# Designing an antibody Fv against a Planococcaceae antibiotic biosynthesis monooxygenase

The target is an antibiotic biosynthesis monooxygenase from Planococcaceae, possibly one domain of a longer protein.

Target sequence: MKLYKWTGPHDQATQMKADQASAGTIQLQNEEEAVVLYEVEDETILQNAEVYEVLNAVGHIKDGGYAVFNNIPVTDEGRELFESRFQNRAGMVEKEPGFAAIRVLRPLQSDTYTILTLWKDEQSFKDWQESQAYGQAHAKRGTTEGIDKRPNIFPRPSFVTTYTK

Starting Fv, heavy chain (H:) and light chain (L:), each numbered sequentially: VH: QVQLQESGPGLVAPSQSLSITCTVSGFPLTDYFINWVRQPPGKGLEWLGMIDDDGYTLYNSALKSRLSISKDNSKSQVFLKMNSLHTDDTARYYCARLLENGLDYWGQGTTLTVSS VL: DIVLTQSPASLSASVGETVTITCRASGNIGKYLAWYQQKQGKSPQLLVYSASKLADGVPSRFSGSGSGTQYSLKINSLQPEDFGSYYCQHMQGVPRTFGGGTKLEIK

This is the structural model for those sequences.
């Protein structure tokens, strides 16, 4: 299964969503831009769309009202180690109040993985984020084997983008 | 079960307004897009516009100044309104469900005659 | 606006024959093309979407092909129930125009 991410001007998003009228298509926006996400079994070639392989999926993206993209650049040599992290993850976020969906996305056209989470609303995400911050404040200092401490694996800093439905 | 059914006034005088209701069953309007298409007698099909699952609309640019599409998700109804009717607006009007780049279910259509 | 030109406008064929109807787009529409059948006095019915995918319940004797600006609907081994009108429609942008139609008559 592949996930397509179209990014563009707000006034083009409704037409793009209509052009990709499949189950699970969602339109999102923030102040700067709009995003249309859709999932398909077959390959579709679209201009201005990023294509991802879906490595892990829980829930339905259409059920979310607030989307968080955690964008993580990874070197070619770091991909196998990075992906193994998600094969062993505990499914704890899926149990959080207001959780709607998660997607672990391998880029097919770039070096940047995306961990996409969708929440009922922004407050549900903030509540989860606060619980993570408390847990991290009580955690011991990170291990030297943490993936985020290997610059030959992470060529650039991660960044977060957020959107609403 | 998937069903769409149009209802409208049948006969309307020129310069007046049209309101057609599409009532759907077997699926929620929050998950699907509804298109409007018309067919003049003995002629082909003309796309009028659509409303998506979130209520956003797209219109045929030739008719956009006269068209309005809206819906009520709780009543499973989609509404087509058209102002300033001409005799050229005489046609059978259909609503249809859009899925995966095809209009997979159509209503039976309702005929509008614009005549003095 | 993208214009779809269907050919032929009308066609007569015998039961058991194979026919091809074409649809040409004035601009690139990729795979965003659908085919419909309309029997006299009835609503259109979807046959093909995304240029080549058969809709549920459509007999395998129907097939769609093409991309870009050239598309075809092929009907193998015509049956008596296949007579009627056929329309293509593009799904790229707006307006989502239909072709002029092809009337298929069975001899």
């Amino acid at each position: 299964m592949k996930l397509y991410k179209w990014t563009g001007p707000h006034d083009q998003a409704t037409q793009m969503k209509a052009d990709q009228a499949s189950a699970g298509t969602i339109q999102l926006q923030n102040e700067e831009e709009a995003v249309v996400l859709y999932e398909v079994e077959d390959e579709t070639i679209l201009q201005n769309a990023e294509v991802y392989e879906v490595l892990n999926a829980v829930g339905h993206i259409k059920d979310g009202g607030y989307a968080v993209f955690n964008n993580i650049p990874v070197t070619d040599e770091g991909r196998e180690l990075f992906e193994s992290r998600f094969q062993n993850r505990a499914g704890m976020v899926e149990k959080e109040p207001g959780f709607a969906a998660i997607r672990v996305l391998r880029p097919l056209q770039s070096d940047t993985y995306t961990i996409l989470t969708l929440w009922k609303d922004e407050q549900s995400f903030k509540d989860w984020q606060e619980s993570q911050a408390y847990g991290q404040a009580h955690a011991k200092r990170g291990t030297t084997e943490g993936i985020d401490k290997r610059p030959n694996i992470f060529p650039r800093p991660s960044f977060v983008t957020t959107y609403t439905k | 079960q998937v069903q769409l059914q149009e209802s409208g006034p049948g006969l309307v005088a020129p310069s007046q307004s049209l309101s057609i209701t599409c009532t759907v069953s077997g699926f929620p309007l929050t998950d699907y897009f509804i298109n409007w298409v018309r067919q003049p007698p003995g002629k082909g099909l003309e796309w009028l516009g659509m409303i998506d699952d979130d209520g956003y609309t797209l219109y045929n640019s030739a008719l956009k100044s006269r068209l309005s599409i809206s819906k009520d998700n709780s009543k499973s109804q989609v509404f087509l309104k058209m102002n300033s009717l001409h005799t050229d607006d005489t046609a059978r009007y259909y609503c249809a469900r859009l899925l995966e780049n095809g209009l997979d279910y159509w209503g039976q259509g309702t005929t509008l005659t614009v005549s003095s | 606006d993208i214009v779809l030109t269907q050919s032929p406008a009308s066609l007569s064929a015998s039961v058991g024959e194979t026919v091809t109807i074409t649809c040409r787009a004035s601009g690139n529409i990729g795979k965003y093309l659908a085919w419909y059948q309309q029997k006299q006095g009835k609503s259109p019915q979807l046959l093909v979407y995304s240029a080549s995918k058969l809709a549920d319940g459509v007999p395998s004797r129907f097939s769609g092909s093409g991309s870009g600006t050239q598309y075809s609907l092929k009907i193998n081994s015509l049956q008596p129930e296949d007579f009627g009108s056929y329309y293509c429609q593009h799904m790229q942008g707006v307006p989502r125009t239909f072709g002029g139609g092809t009337k298929l008559e069975i001899k």

The structures and the changes in binding described here were all computed with a structure prediction model; nothing was measured in the lab.

## CDR-H3 and CDR-L3 over Ala18 to Ala21

The first step paired H:L98H in CDR-H3 with L:R96K in CDR-L3. From what the model says, the pair likely has no effect on binding, so the parent sequence stayed as it was. H:Leu98 had packed on target Ala21, and His98 still did. L:Arg96 had bonded through its side chain to the backbone of target Ala18, packed on that residue and formed a salt bridge with target Asp19; Lys96 kept only the salt bridge. The retained positive charge may be why the swap was tolerated. Elsewhere, L:Tyr32 gained a hydrogen bond to the backbone of target Ile45, while H:Thr30 and H:Asp31 lost their links to target Lys62.

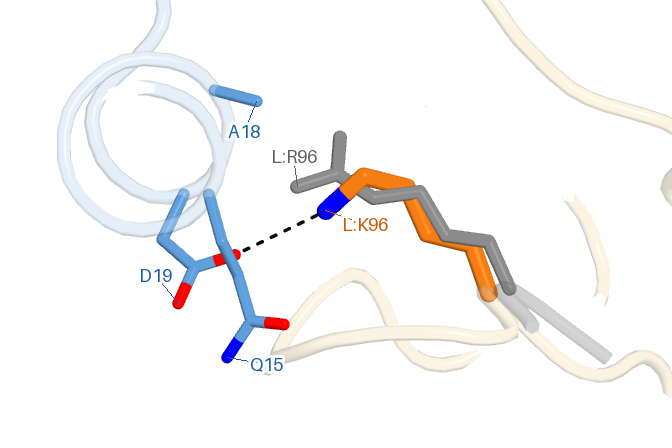
Close-up of L:R96K, with the old side chain in gray, the new one in orange and target residues Gln15, Ala18 and Asp19 in blue. The close-ups each come from a single predicted structure, whose polar contacts are dashed; the text goes by what most predictions agree on, which may be fewer bonds.

## CDR-H2 and its neighbouring loops

The next step joined H:D54W in CDR-H2 to L:Y32E in CDR-L1. When you put both into the binder, predicted affinity for the target falls sharply, and they were dropped. H:Asp54 had formed salt bridges with target Lys17 and Lys165, and L:Tyr32 had hydrogen-bonded to target Gln20. The model could not place the variant reliably, so its new contacts cannot be read. Tryptophan has no negative charge to offer the two lysines, which probably hurt, though the glutamate may have contributed.

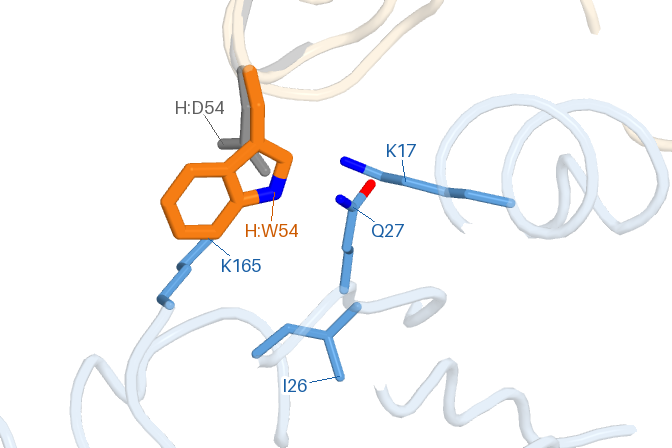
Close-up of H:D54W, the variant laid onto the earlier design's pose, with target residues Lys17, Ile26, Gln27 and Lys165.

Then came H:Y56D in CDR-H2 with L:Q92L in CDR-L3. In comparison to the parent sequence, the binder carrying both shows a predicted gain in affinity for the target, and both were carried forward. H:Tyr56 had packed on target Thr14 and Gln27; the smaller Asp56 packed only on Thr14. L:Gln92 had merely grazed target Asp19, whereas Leu92 packed against it. That new packing may have helped, but the step does not show which replacement mattered.

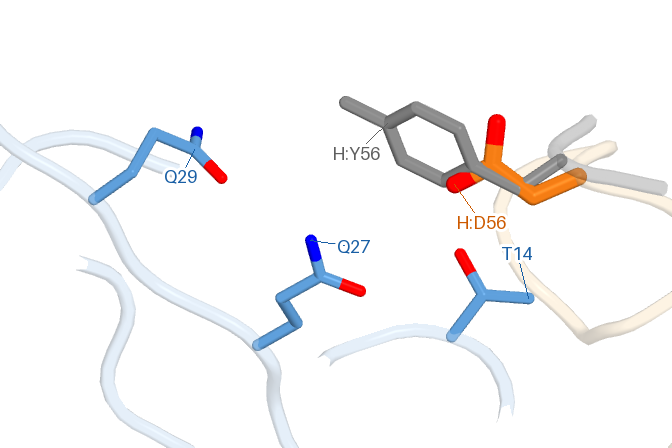
Close-up of H:Y56D, with target residues Thr14, Gln27 and Gln29.

H:T57V, also in CDR-H2, was tried together with H:L98E in CDR-H3. Per the model, the pair probably impairs recognition of the target, and badly; neither was kept. H:Thr57 had made only marginal contact with target Thr14, while H:Leu98 had packed on target Ala21. No dependable arrangement emerged for the variant. A charged glutamate is a poor match for the small, nonpolar Ala21, which may explain the loss, although the valine was never tested apart from it.

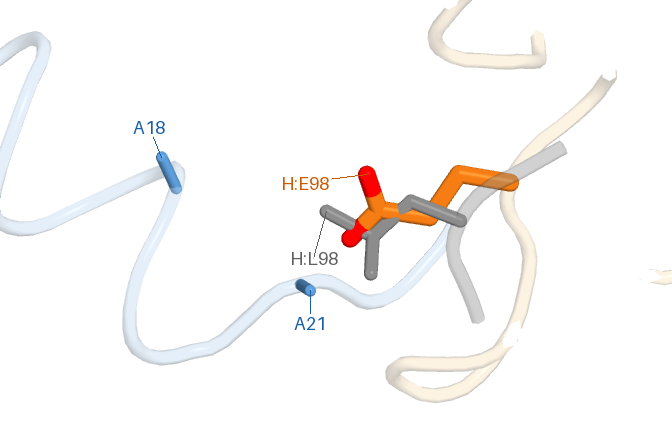
Close-up of H:L98E, with target residues Ala18 and Ala21.

## CDR-L3, then the heavy-chain contacts with the helix

The following step was a single replacement, L:M91S in CDR-L3. From what the model says, it likely enhances binding, and Ser91 joined the parent sequence. Methionine and serine alike only skimmed target Asp19. Around them, L:Val94 began packing on target Gln15, while L:Arg96 stopped packing on target Ala18. With one contact gained and another lost, the contacts do not really explain the improvement.

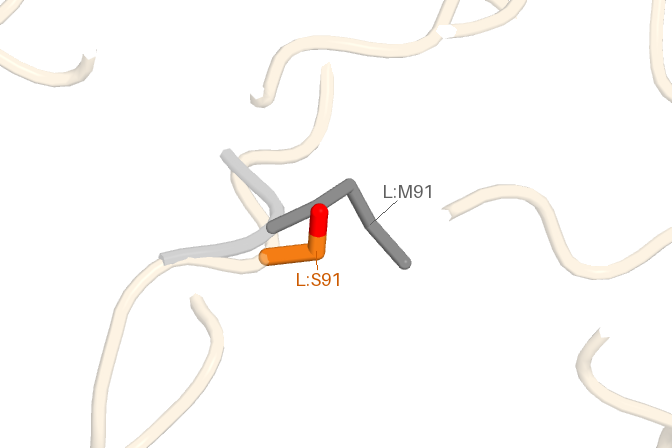
Close-up of L:M91S, where no target residue is close enough to be drawn.

In CDR-H2, H:L58G was then tried alone. When you put it into the binder, predicted affinity for the target falls steeply, and Leu58 was retained. That leucine had packed on target Thr14 and Gln15. Glycine has no side chain with which to fill the space, a likely reason for the drop, though the variant's own pose was too uncertain to show what replaced those contacts.

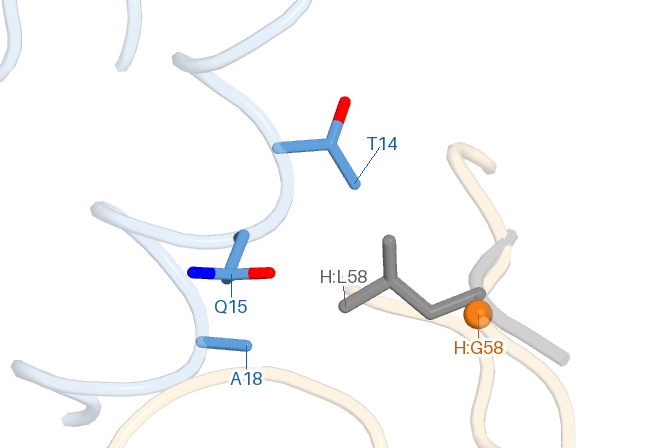
Close-up of H:L58G, the variant laid onto the earlier design's pose, with target residues Thr14, Gln15 and Ala18.

H:F33L in CDR-H1 and H:D53A in CDR-H2 were introduced together. In comparison to the parent sequence, the binder carrying them shows a large predicted loss of affinity for the target, so both were discarded. H:Phe33 had packed on target Lys17, Ala18 and Ala21, and H:Asp53 had formed salt bridges with target Lys17 and Lys62. Alanine cannot supply that charge, which probably counted against the variant. How much the smaller leucine added is unknown, and the model gave no trustworthy pose.

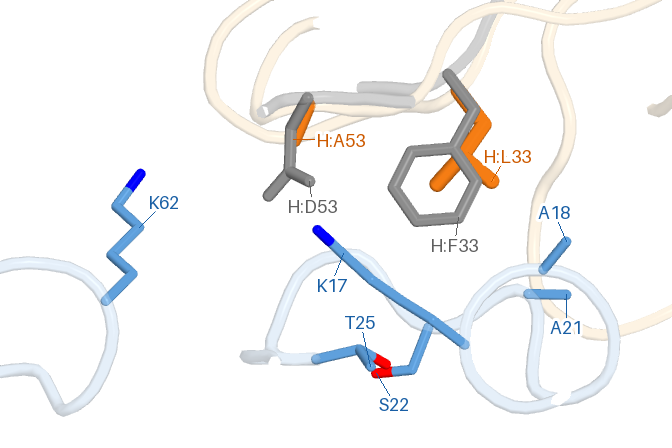
Close-up of H:F33L and H:D53A, with target residues Lys17, Ala18, Ala21, Ser22, Thr25 and Lys62.

## CDR-L3 over Gln15 and Asp19

L:G93S and L:V94I changed neighbouring residues of CDR-L3. Per the model, the pair probably impairs recognition of the target severely, and the parent sequence was unchanged. L:Gly93 had made a hydrogen bond from its backbone to target Asp19, and L:Val94 had packed on target Gln15. Both new side chains are larger, so crowding is a plausible cause. The model was too unsure of the variant's placement to confirm it or to separate the two.

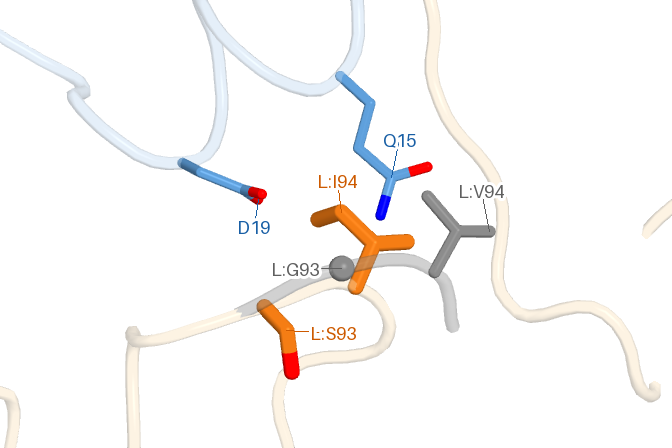
Close-up of L:V94I and L:G93S, with target residues Gln15 and Asp19.

Next, L:L92F was combined with L:V94L. From what the model says, the two together likely diminish binding by a wide margin, and they were not adopted. L:Leu92 had only brushed target Asp19 in the parent sequence, and Phe92 held no steady contact with the target at all. Leu94 still packed on target Gln15, as Val94 had. The bulk of phenylalanine may have fitted badly, but the surviving contacts do not account for so large a drop.

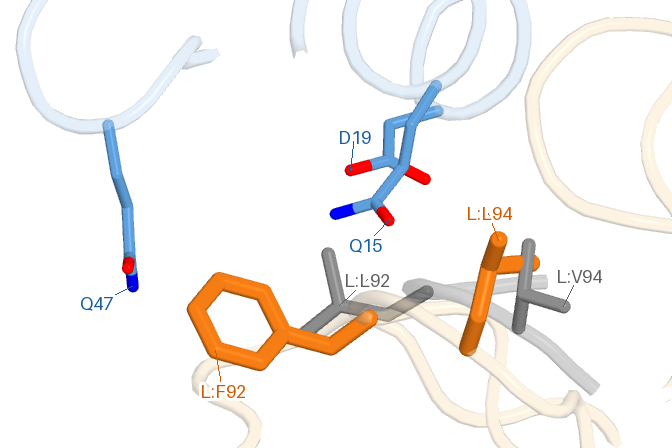
Close-up of L:L92F and L:V94L, with target residues Gln15, Asp19 and Gln47.

## CDR-H2 facing Lys17, and its light-chain companions

H:D54S was tested by itself. When you put it into the binder, predicted affinity for the target falls, so Asp54 stayed. The aspartate had formed salt bridges with target Lys17 and Lys165; Ser54 did little more than touch Lys17. H:Asp53 also lost its salt bridge with target Lys62. Serine is polar but uncharged, so weaker attraction to the lysines is the likely reason.

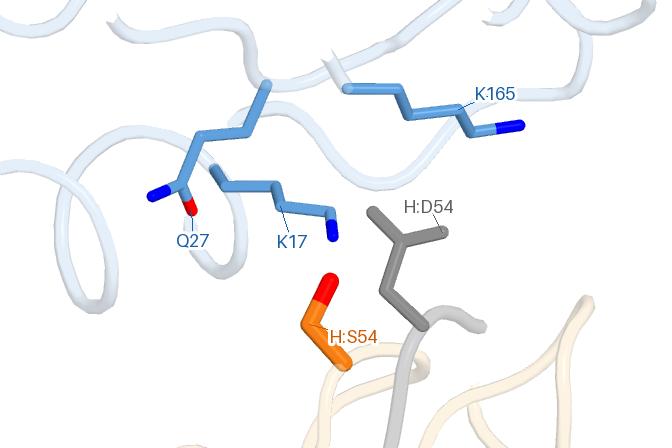
Close-up of H:D54S, with target residues Lys17, Gln27 and Lys165.

H:D52Q in CDR-H2 was paired with L:Y32W in CDR-L1. In comparison to the parent sequence, this binder shows a predicted loss of affinity for the target, and neither replacement was kept. H:Asp52 had formed a salt bridge with target Lys17. Gln52 packed on that lysine and bonded through its side chain to the backbone of target Thr14. L:Tyr32 had packed on and hydrogen-bonded to target Gln20; Trp32 bonded instead to the backbone of target Asp19. The new contacts perhaps did not repay the lost charge pairing, but the two effects cannot be separated.

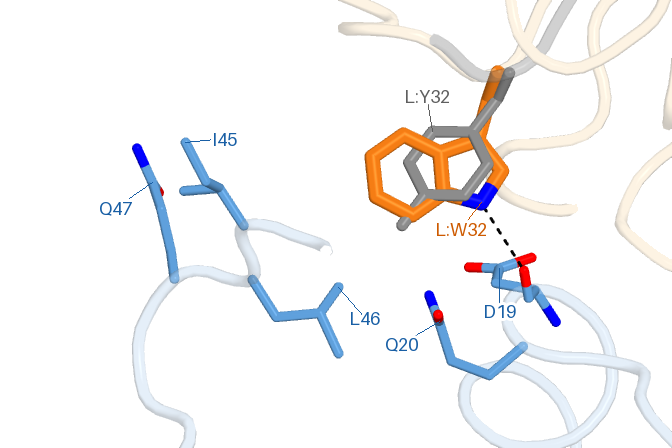
Close-up of L:Y32W, with target residues Asp19, Gln20, Ile45, Leu46 and Gln47.

H:D56N in CDR-H2 accompanied L:G93N in CDR-L3. Per the model, the pair probably impairs recognition of the target greatly, and it was set aside. H:Asp56 had only lightly touched target Thr14 and Gln27, whereas L:Gly93 had held target Asp19 through a backbone hydrogen bond. Adding a side chain at position 93 may have disturbed that bond. The variant had no reliable pose, so this remains a guess.

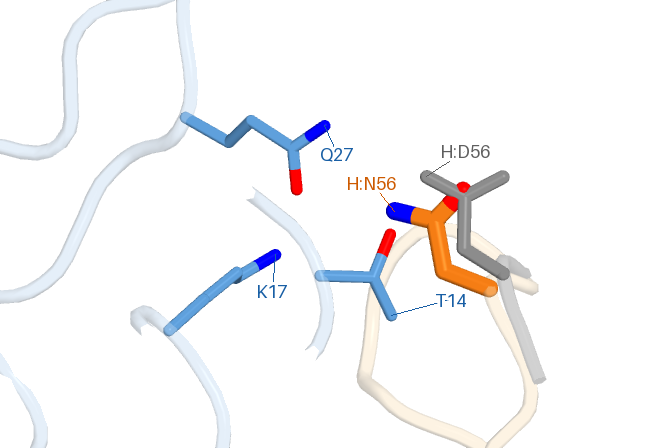
Close-up of H:D56N, with target residues Thr14, Lys17 and Gln27.

## From CDR-H1 across to CDR-L3 and CDR-H2

In CDR-H1, H:D31I was tried alone. From what the model says, it likely has no effect on binding, and the parent sequence kept Asp31. By this stage the aspartate was barely in contact with target Lys62. Ile31 made a backbone hydrogen bond to that lysine, and L:Arg96 regained its packing on target Ala18. A backbone bond does not need an acidic side chain, which may be why losing the charge cost so little.

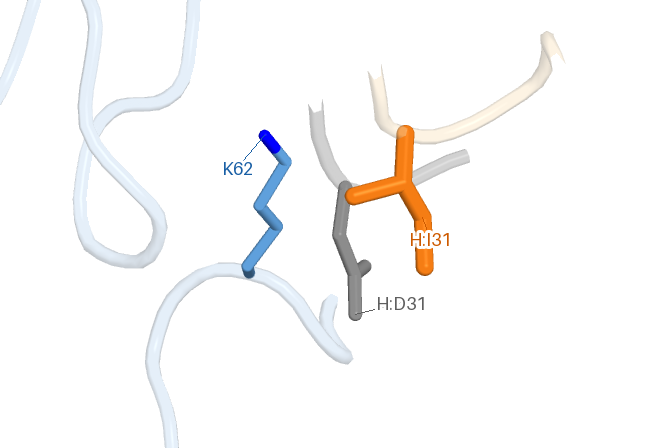
Close-up of H:D31I, with target residue Lys62.

H:D52E in CDR-H2 was combined with H:N101F in CDR-H3. When you put both into the binder, predicted affinity for the target falls heavily, and both were rejected. H:Asp52 had formed a salt bridge with target Lys17, and H:Asn101 had bonded through its side chain to the backbone of target Asp19. Phenylalanine cannot make such a side-chain hydrogen bond, a probable handicap. Glutamate keeps the charge but is longer, and its share of the loss is unresolved because the pose was unreliable.

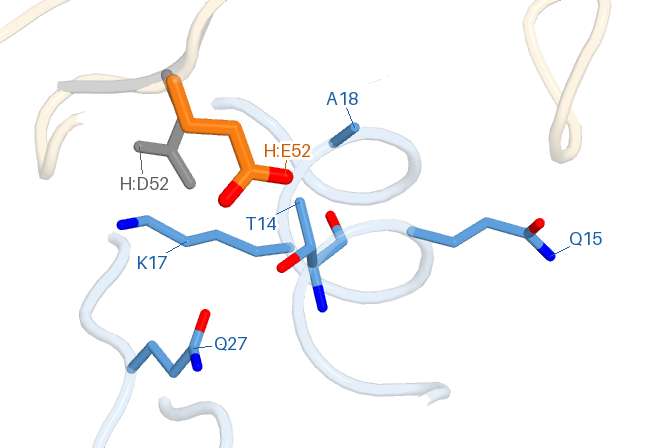
Close-up of H:D52E, the variant laid onto the earlier design's pose, with target residues Thr14, Gln15, Lys17, Ala18 and Gln27.

L:R96S in CDR-L3 was a lone replacement. In comparison to the parent sequence, the binder carrying it shows a severe predicted loss of affinity for the target, and Arg96 remained. The arginine had formed a salt bridge with target Asp19 and a side-chain hydrogen bond to the backbone of target Ala18. Serine is short and uncharged, so it could not replace the salt bridge, the likeliest reason for the decline. No confident new contacts could be assigned.

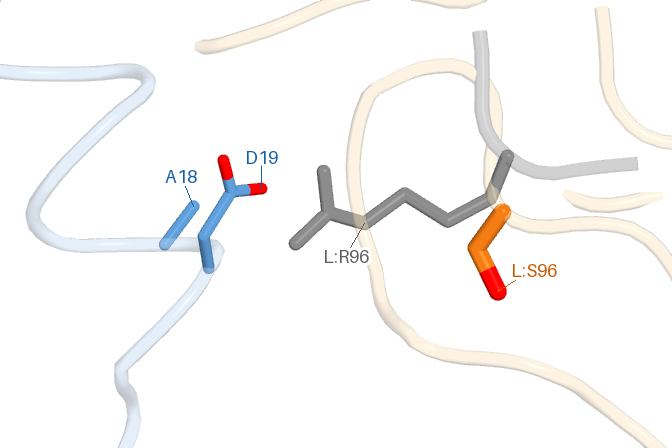
Close-up of L:R96S, with target residues Ala18 and Asp19.

H:D56R returned to CDR-H2, again alone. Per the model, it probably enhances recognition of the target, and Arg56 entered the parent sequence. Asp56 had scarcely touched target Thr14 and Gln27; Arg56 packed on both, probably because its side chain is longer. It also brought a positive charge close to target Lys17, normally unfavorable, yet the prediction still improved. Tyr56 had packed on the same two residues at the start, so packing alone may not be the whole story.

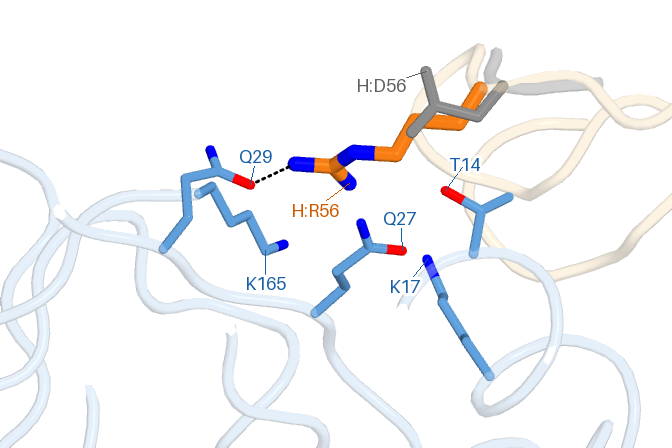
Close-up of H:D56R, with target residues Thr14, Lys17, Gln27, Gln29 and Lys165.

The overall best design carries H:Y56R, L:M91S and L:Q92L relative to the start. Its predicted binding is far better than the starting Fv's, though its modelled interface is only moderately confident.

Final Fv, heavy and light chains: VH: QVQLQESGPGLVAPSQSLSITCTVSGFPLTDYFINWVRQPPGKGLEWLGMIDDDGRTLYNSALKSRLSISKDNSKSQVFLKMNSLHTDDTARYYCARLLENGLDYWGQGTTLTVSS VL: DIVLTQSPASLSASVGETVTITCRASGNIGKYLAWYQQKQGKSPQLLVYSASKLADGVPSRFSGSGSGTQYSLKINSLQPEDFGSYYCQHSLGVPRTFGGGTKLEIK

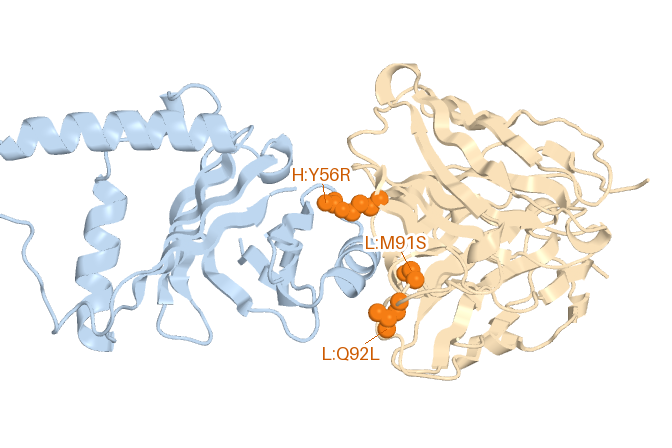
The whole final complex, with the target in pale blue, the binder in pale orange and the side chains that differ from the start as orange spheres.

## What this target wants from a binder

The predictions favor an acidic CDR-H2 facing the target's lysines. Aspartate at H:54 has the clearest support, since serine alone weakened predicted binding. Aspartates at H:52 and H:53 also look worth keeping, but they were changed only alongside other residues. H:Asp31 appears dispensable.

Beside those acids, H:58 needs a nonpolar side chain such as leucine to cover target Thr14 and Gln15; glycine should be avoided. Arginine is the best choice seen at H:56, so one positive charge near target Lys17 can be tolerated there. H:Phe33 and H:Leu98 supply packing on the helix and on target Ala21. Histidine at H:98 was tolerated in combination, while glutamate appeared only in a pair that did badly.

On the light chain, L:96 needs a positive charge for target Asp19. Arginine is the safe choice, lysine passed in combination, and serine failed alone. Glycine at L:93 and valine at L:94 are best left in place, because every pair that altered them lost predicted affinity, though no single culprit was isolated. The same caution applies to L:Tyr32. Serine at L:91 is favored, as is leucine at L:92, with less certainty because it arrived with another replacement.